# Design review: a minibinder for a ribosomal subunit interface protein

The target is a ribosomal subunit interface protein from Bacteroidota, possibly a single domain of it. The site comprises its N-terminal strand, the following loop and helix, and part of a neighbouring strand.

Target sequence: MTIQLNTDKSLTIHQEYEDKIQTQITEALSRFNDLITRLEVHLSDENGNKDGLDDKRCLLEARISGKEPIAVTNLGNTYDLAITGALTKLKSKLDTIAGKLKTH

Starting design, an 89-residue minibinder: GKKILIVIVNREKEDEVSVTYSLFEDLKKIKSTRIKIKTKDLEEIFKIQNKAFKKYDGAPADEAFKGQLEDVKKALKKKGFEFEVEDIN

The binder's first strand pairs with the backbone of target Met1, Ile3 and Leu5. Its sheet also meets the target helix, while its first helix lies across the target strands.

All structures and outcomes here are computed predictions, not measurements. Each candidate is built from and compared with the reference, the best design so far.

## The edges of the site

With D57E, the modelled complex seems about as tightly bound as the starting design. Binder Asp57, in the loop after the first helix, hydrogen-bonds to target Thr37 and forms a salt bridge with Arg38. The longer glutamate keeps both and adds packing against Thr37, to no evident benefit. Asp57 stays.

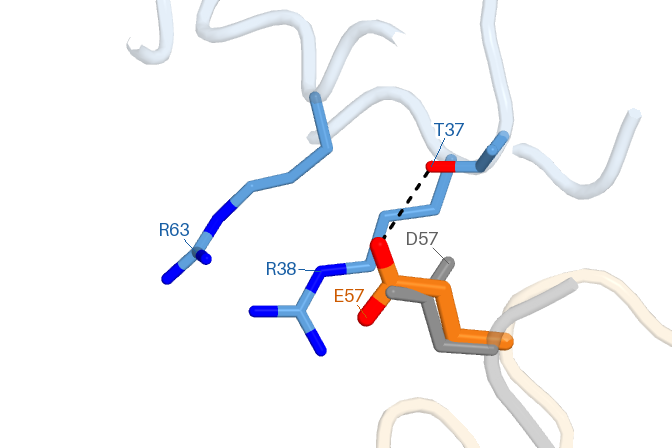
D57E beside target Thr37, Arg38 and Arg63, with the old side chain gray, the new one orange and target residues blue. These views use one predicted model apiece and draw its polar contacts as dashes; some don't hold up in repeat predictions, and the text doesn't count them.

For R11M, predicted binding holds steady against the reference. This first-strand position hydrogen-bonds to target Thr12 through its backbone, which methionine does as readily as arginine. The mutation is not kept.

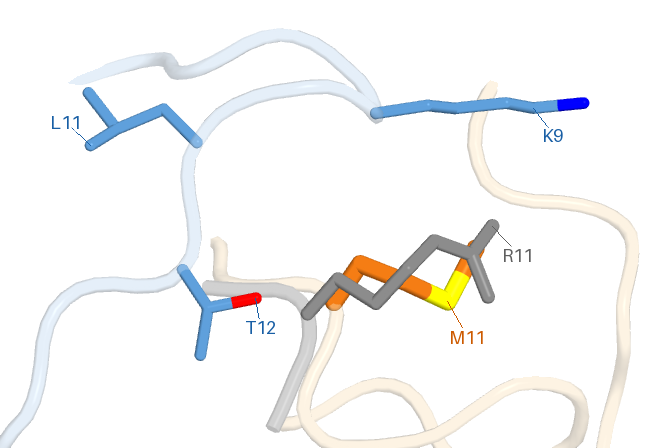
R11M near target Lys9, Leu11 and Thr12.

If R11T is applied instead, binding is expected to stay flat. The bond to target Thr12 again survives, and a new backbone hydrogen bond from binder Lys3 to target Asn33 brings no clear advantage. The reference is unchanged.

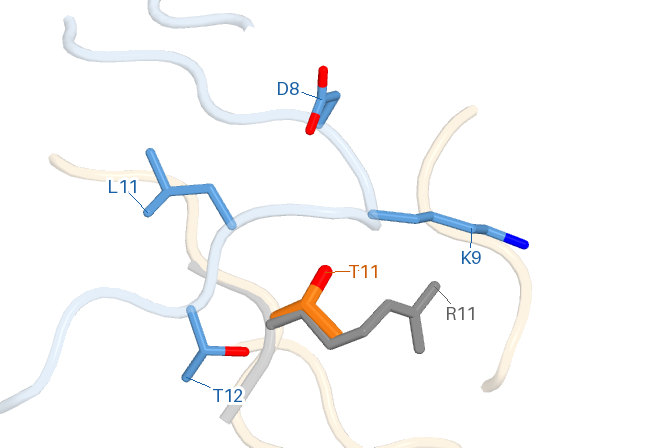
R11T with target Asp8, Lys9, Leu11 and Thr12.

## The helices of target and binder

Swapping in L27F and K29Y leaves a weaker predicted binder. At binder loop position 27, phenylalanine still touches target Thr26 but trades Glu27 for Ser30. On the binder's third strand, Lys29 forms a salt bridge with target Asp19 and a hydrogen bond with Gln22, whereas tyrosine finds no lasting partner. Losing those polar contacts is a plausible cause, though neither mutation is tested alone. Both are dropped.

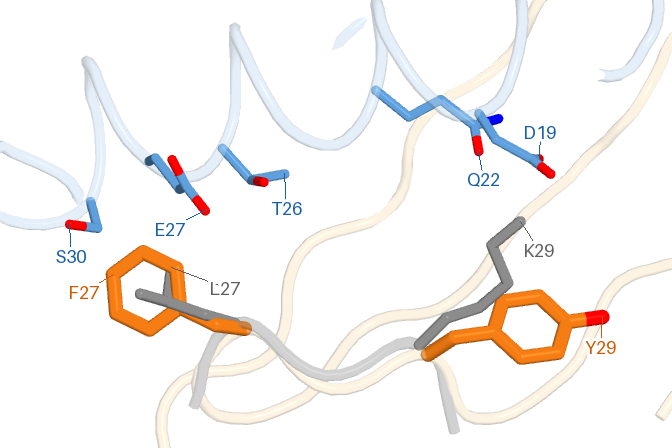
L27F and K29Y opposite target Asp19, Gln22, Thr26, Glu27 and Ser30.

The F46Q mutation boosts predicted affinity. Phe46, on the binder's first helix, rests against target Asn6 and Thr7; glutamine instead hydrogen-bonds to the Thr7 backbone. Binder Val9 loses its own bond to Thr7, yet the exchange is favorable, suggesting that an amide suits this polar patch better than an aromatic ring. This candidate becomes the reference.

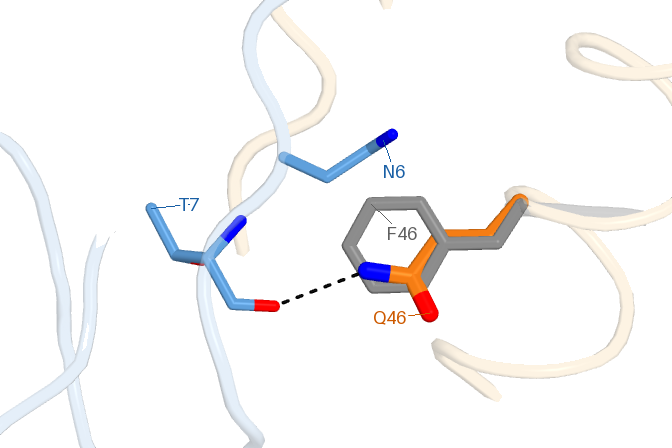
F46Q beside target Asn6 and Thr7.

If the binder undergoes F53Q, the complex is predicted to form less readily. Farther along the same helix, Phe53 spans target Thr2, Ile3, Gln4, Arg38 and Glu40, while glutamine reaches only Gln4 and Arg38. The ring probably works by covering the nonpolar portions of residues on both strands. Phe53 is retained.

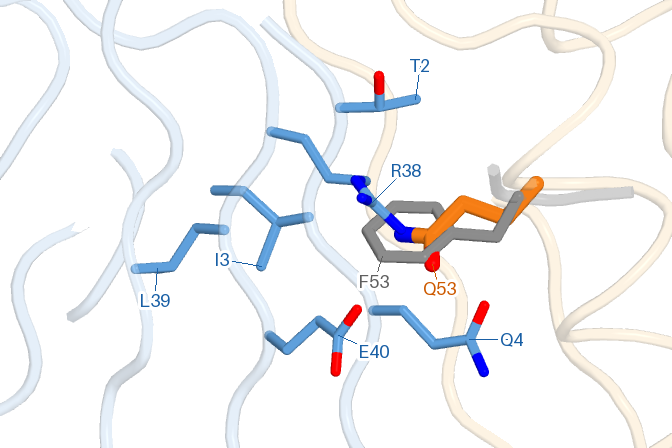
F53Q among target Thr2, Ile3, Gln4, Arg38, Leu39 and Glu40.

## The paired strands and their flanks

With V7T and N50S, the modelled complex seems far more loosely bound. In the reference, binder Val7 pairs with the backbone of target Ile3 and Leu5 and touches Gln4, to which binder Asn50 hydrogen-bonds from the first helix. The candidate cannot be placed reliably on the target, so its contacts offer no explanation. It is set aside.

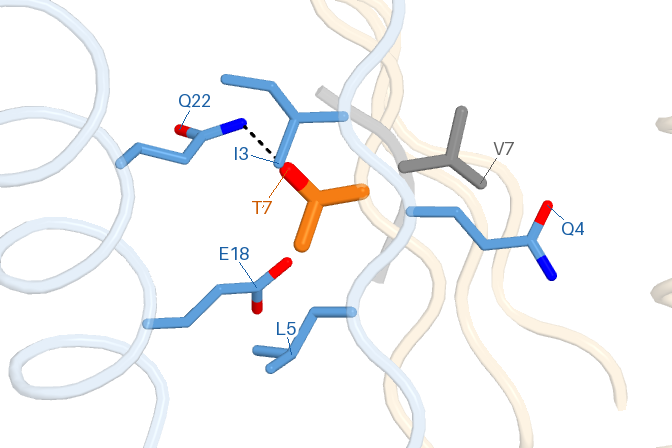
V7T with target Ile3, Gln4, Leu5, Glu18 and Gln22.

For L5Y with S22E, predicted binding deteriorates sharply. Tyrosine preserves the strand pairing of binder Leu5 and its contact with target Thr2. On the binder's second strand, however, glutamate merely touches target Gln22, where serine makes a hydrogen bond. Binder Phe24 also loses contact with that glutamine, and other contacts shift across the interface. Disruption around target Gln22 may be responsible, but the tyrosine cannot be cleared. Neither mutation is kept.

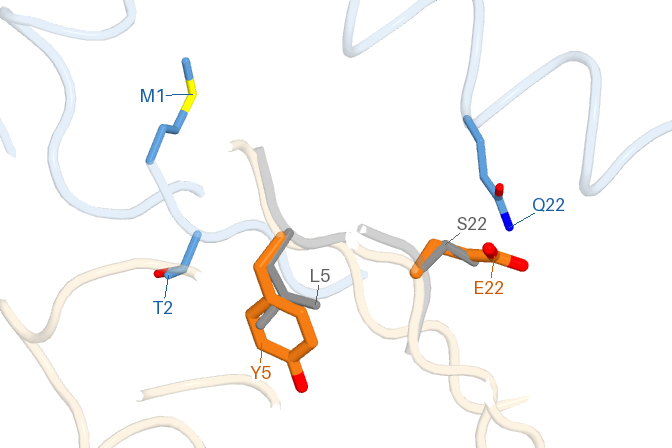
L5Y and S22E with target Met1, Thr2 and Gln22.

## Around target Thr37 and Arg38

If D57E and Q68M are applied together, computed binding stays level. Glutamate keeps the hydrogen bond and salt bridge while adding packing against target Thr37 and Arg63. On the binder's second helix, methionine settles against target Thr2, which glutamine only grazes. The extra contact yields no clear gain, and the reference stands.

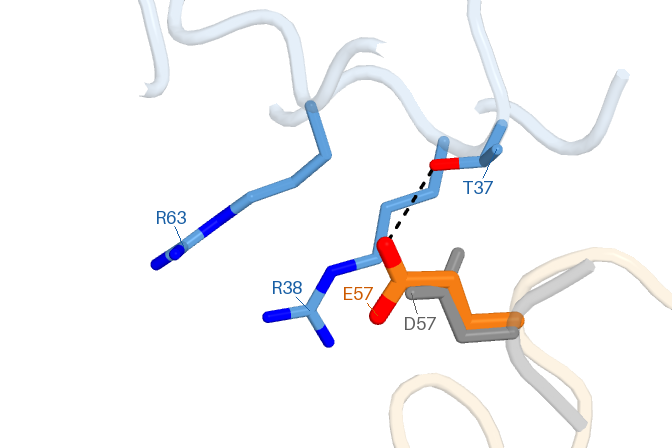
D57E near target Thr37, Arg38 and Arg63.

Swapping in D57E alone, now alongside Gln46, leaves an about equally good predicted binder. Either acid engages target Thr37 and Arg38, so the difference in length appears unimportant. Asp57 remains.

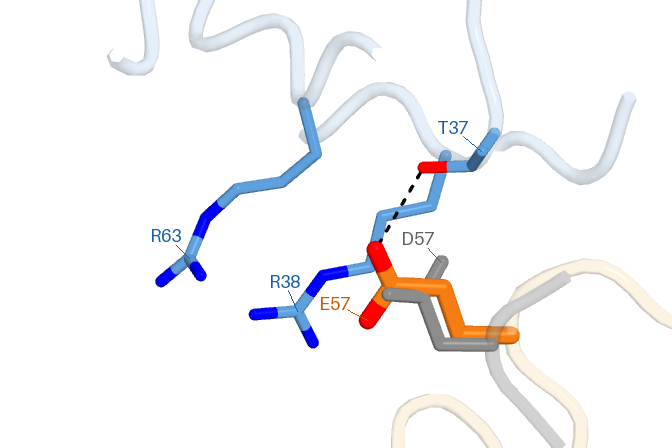
D57E facing target Thr37, Arg38 and Arg63.

The Q49S and D57W mutations severely compromise predicted affinity. Serine, on the binder's first helix, keeps the hydrogen bond to target Gln4 but loses glutamine's packing there. Tryptophan lies against target Thr37 and Arg38 without the aspartate's hydrogen bond or salt bridge. Bulk seems a poor substitute for charge, although the smaller residue at 49 may contribute. Both are discarded.

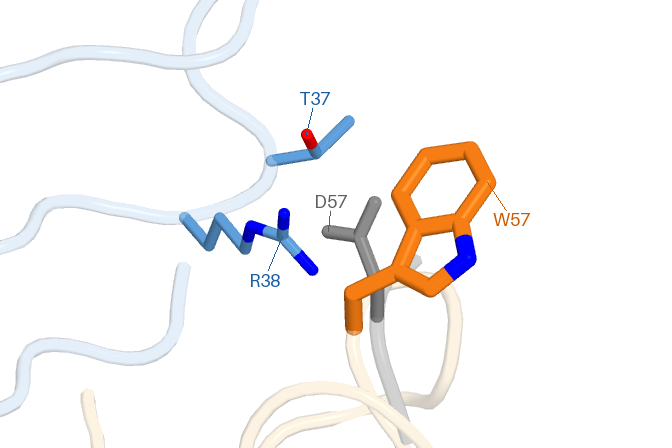
D57W beside target Thr37 and Arg38.

## Along the binder's first strand

If the binder undergoes I6L, the complex is expected to form about as readily. Both isomers touch target Ile3 and Gln22, with leucine reaching Ile25 in place of Thr26. Binder Leu27 also gains contact with target Ser30. The space between the target's strand and helix apparently accepts either aliphatic shape, and Ile6 stays.

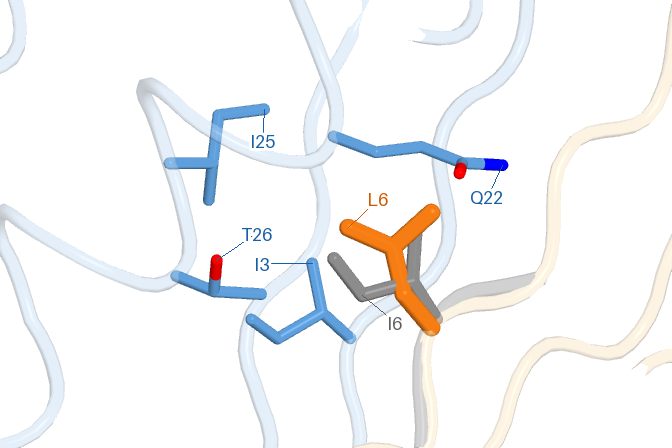
I6L among target Ile3, Gln22, Ile25 and Thr26.

With R11P and N50S, the modelled complex seems more tightly bound. Proline retains the backbone bond to target Thr12 and adds packing against Leu11, which arginine, methionine and threonine do not provide. Its ring may also restrain the binder backbone. Serine, like asparagine, hydrogen-bonds to target Gln4, while binder Val7 stops touching that residue. Proline is an appealing explanation, but the gain belongs to the pair, and both enter the reference.

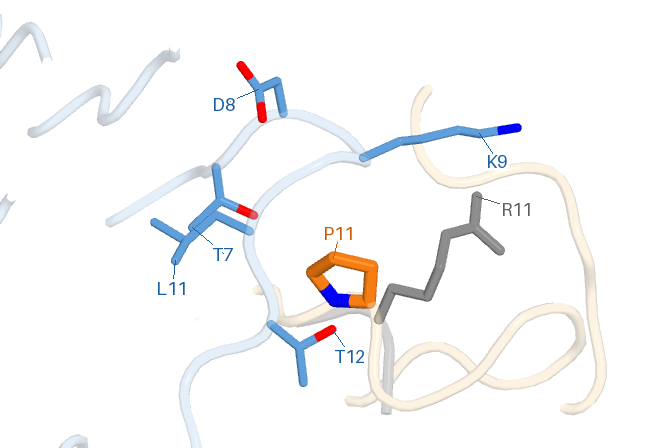
R11P with target Thr7, Asp8, Lys9, Leu11 and Thr12.

For D57E on this new reference, predicted binding is essentially unchanged. The links to target Thr37 and Arg38 persist. New hydrogen bonds from binder Lys3 to target Asn33 and from binder Arg34 to target Gln15 make no evident difference, so the mutation is not adopted.

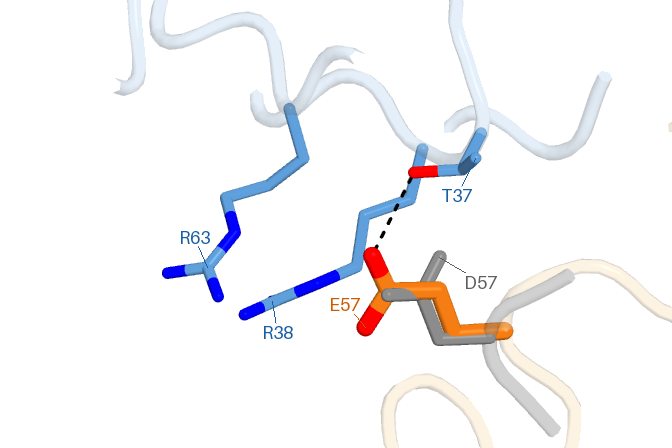
D57E alongside target Thr37, Arg38 and Arg63.

If L5F and D57Q are applied, computed binding goes down. Phenylalanine reproduces leucine's contacts, but neutral glutamine replaces the salt bridge to target Arg38 with a hydrogen bond and releases Thr37. Among other shifts, binder Gln49 disengages from target Gln4, and binder Glu12 approaches the like-charged target Glu18. The result fits a preference for an acid at 57 without isolating it. The reference stands.

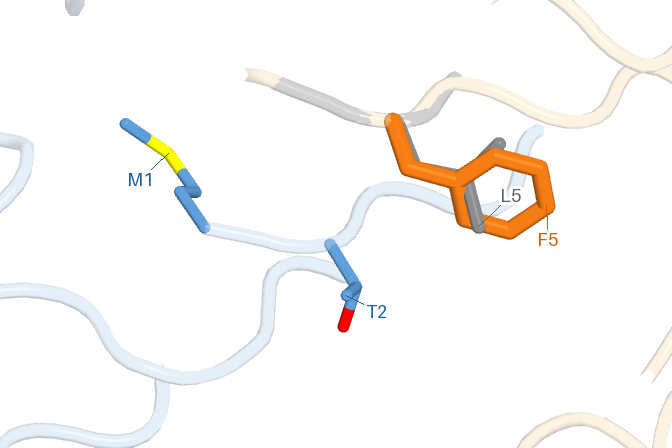
L5F beside target Met1 and Thr2.

Swapping in V7T alone leaves a far weaker predicted binder. Valine's backbone pairs with target Ile3 and Leu5, whereas the threonine candidate has no dependable bound arrangement. The two residues are similar in shape, so the hydroxyl may be costly to bury among the paired strands, though no contacts confirm this. V7T could also explain the earlier loss with N50S, bearing in mind that both candidates contain Ser50. Val7 is retained.

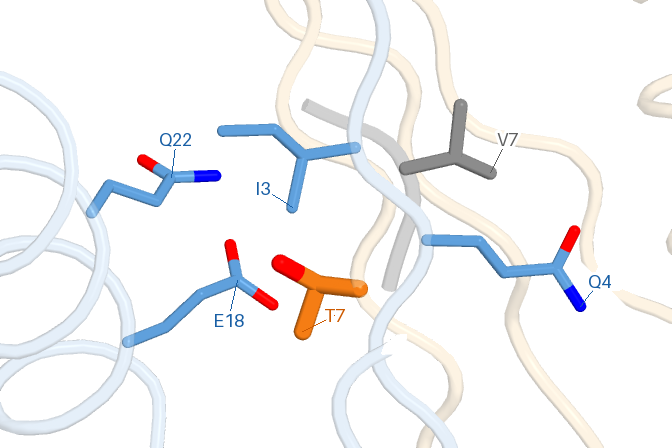
V7T laid onto the earlier design's pose, with target Ile3, Gln4, Glu18 and Gln22.

## The whole interface

The best design carries F46Q, R11P and N50S. It is predicted to bind far better than the starting design, and its interface is modelled with confidence.

Final sequence: GKKILIVIVNPEKEDEVSVTYSLFEDLKKIKSTRIKIKTKDLEEIQKIQSKAFKKYDGAPADEAFKGQLEDVKKALKKKGFEFEVEDIN

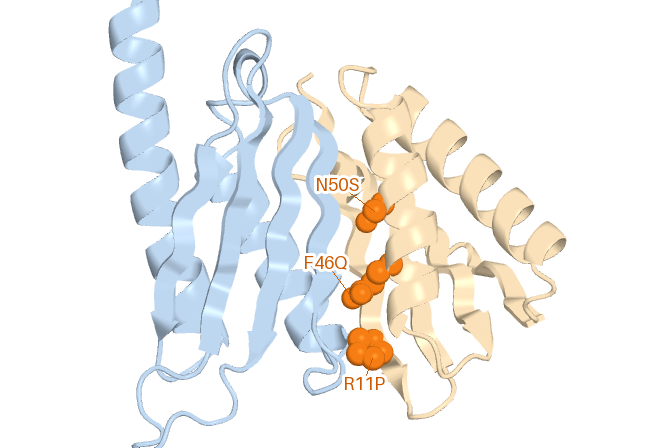
The final complex, with the target pale blue, the binder pale orange and the side chains changed by R11P, F46Q and N50S as orange spheres.

The predictions favor a binder strand that pairs with the target's N-terminal strand through positions 5, 7 and 9, with valine at 7 and isoleucine or leucine at 6. On the binder helix, they favor glutamine at 46 for the backbone of target Thr7 and a broad aromatic ring at 53. Binder Pro11 and Ser50 are favored as a pair, and either acid serves at 57, opposite target Arg38.

Paired mutations suggest, less firmly, keeping binder Ser22 and Lys29 for target Gln22 and Asp19, and binder Gln49 for target Gln4. The predictions argue against threonine at 7, glutamine at 53 and probably any loss of charge at 57, and they give little reason to enlarge peripheral side chains simply to add contact.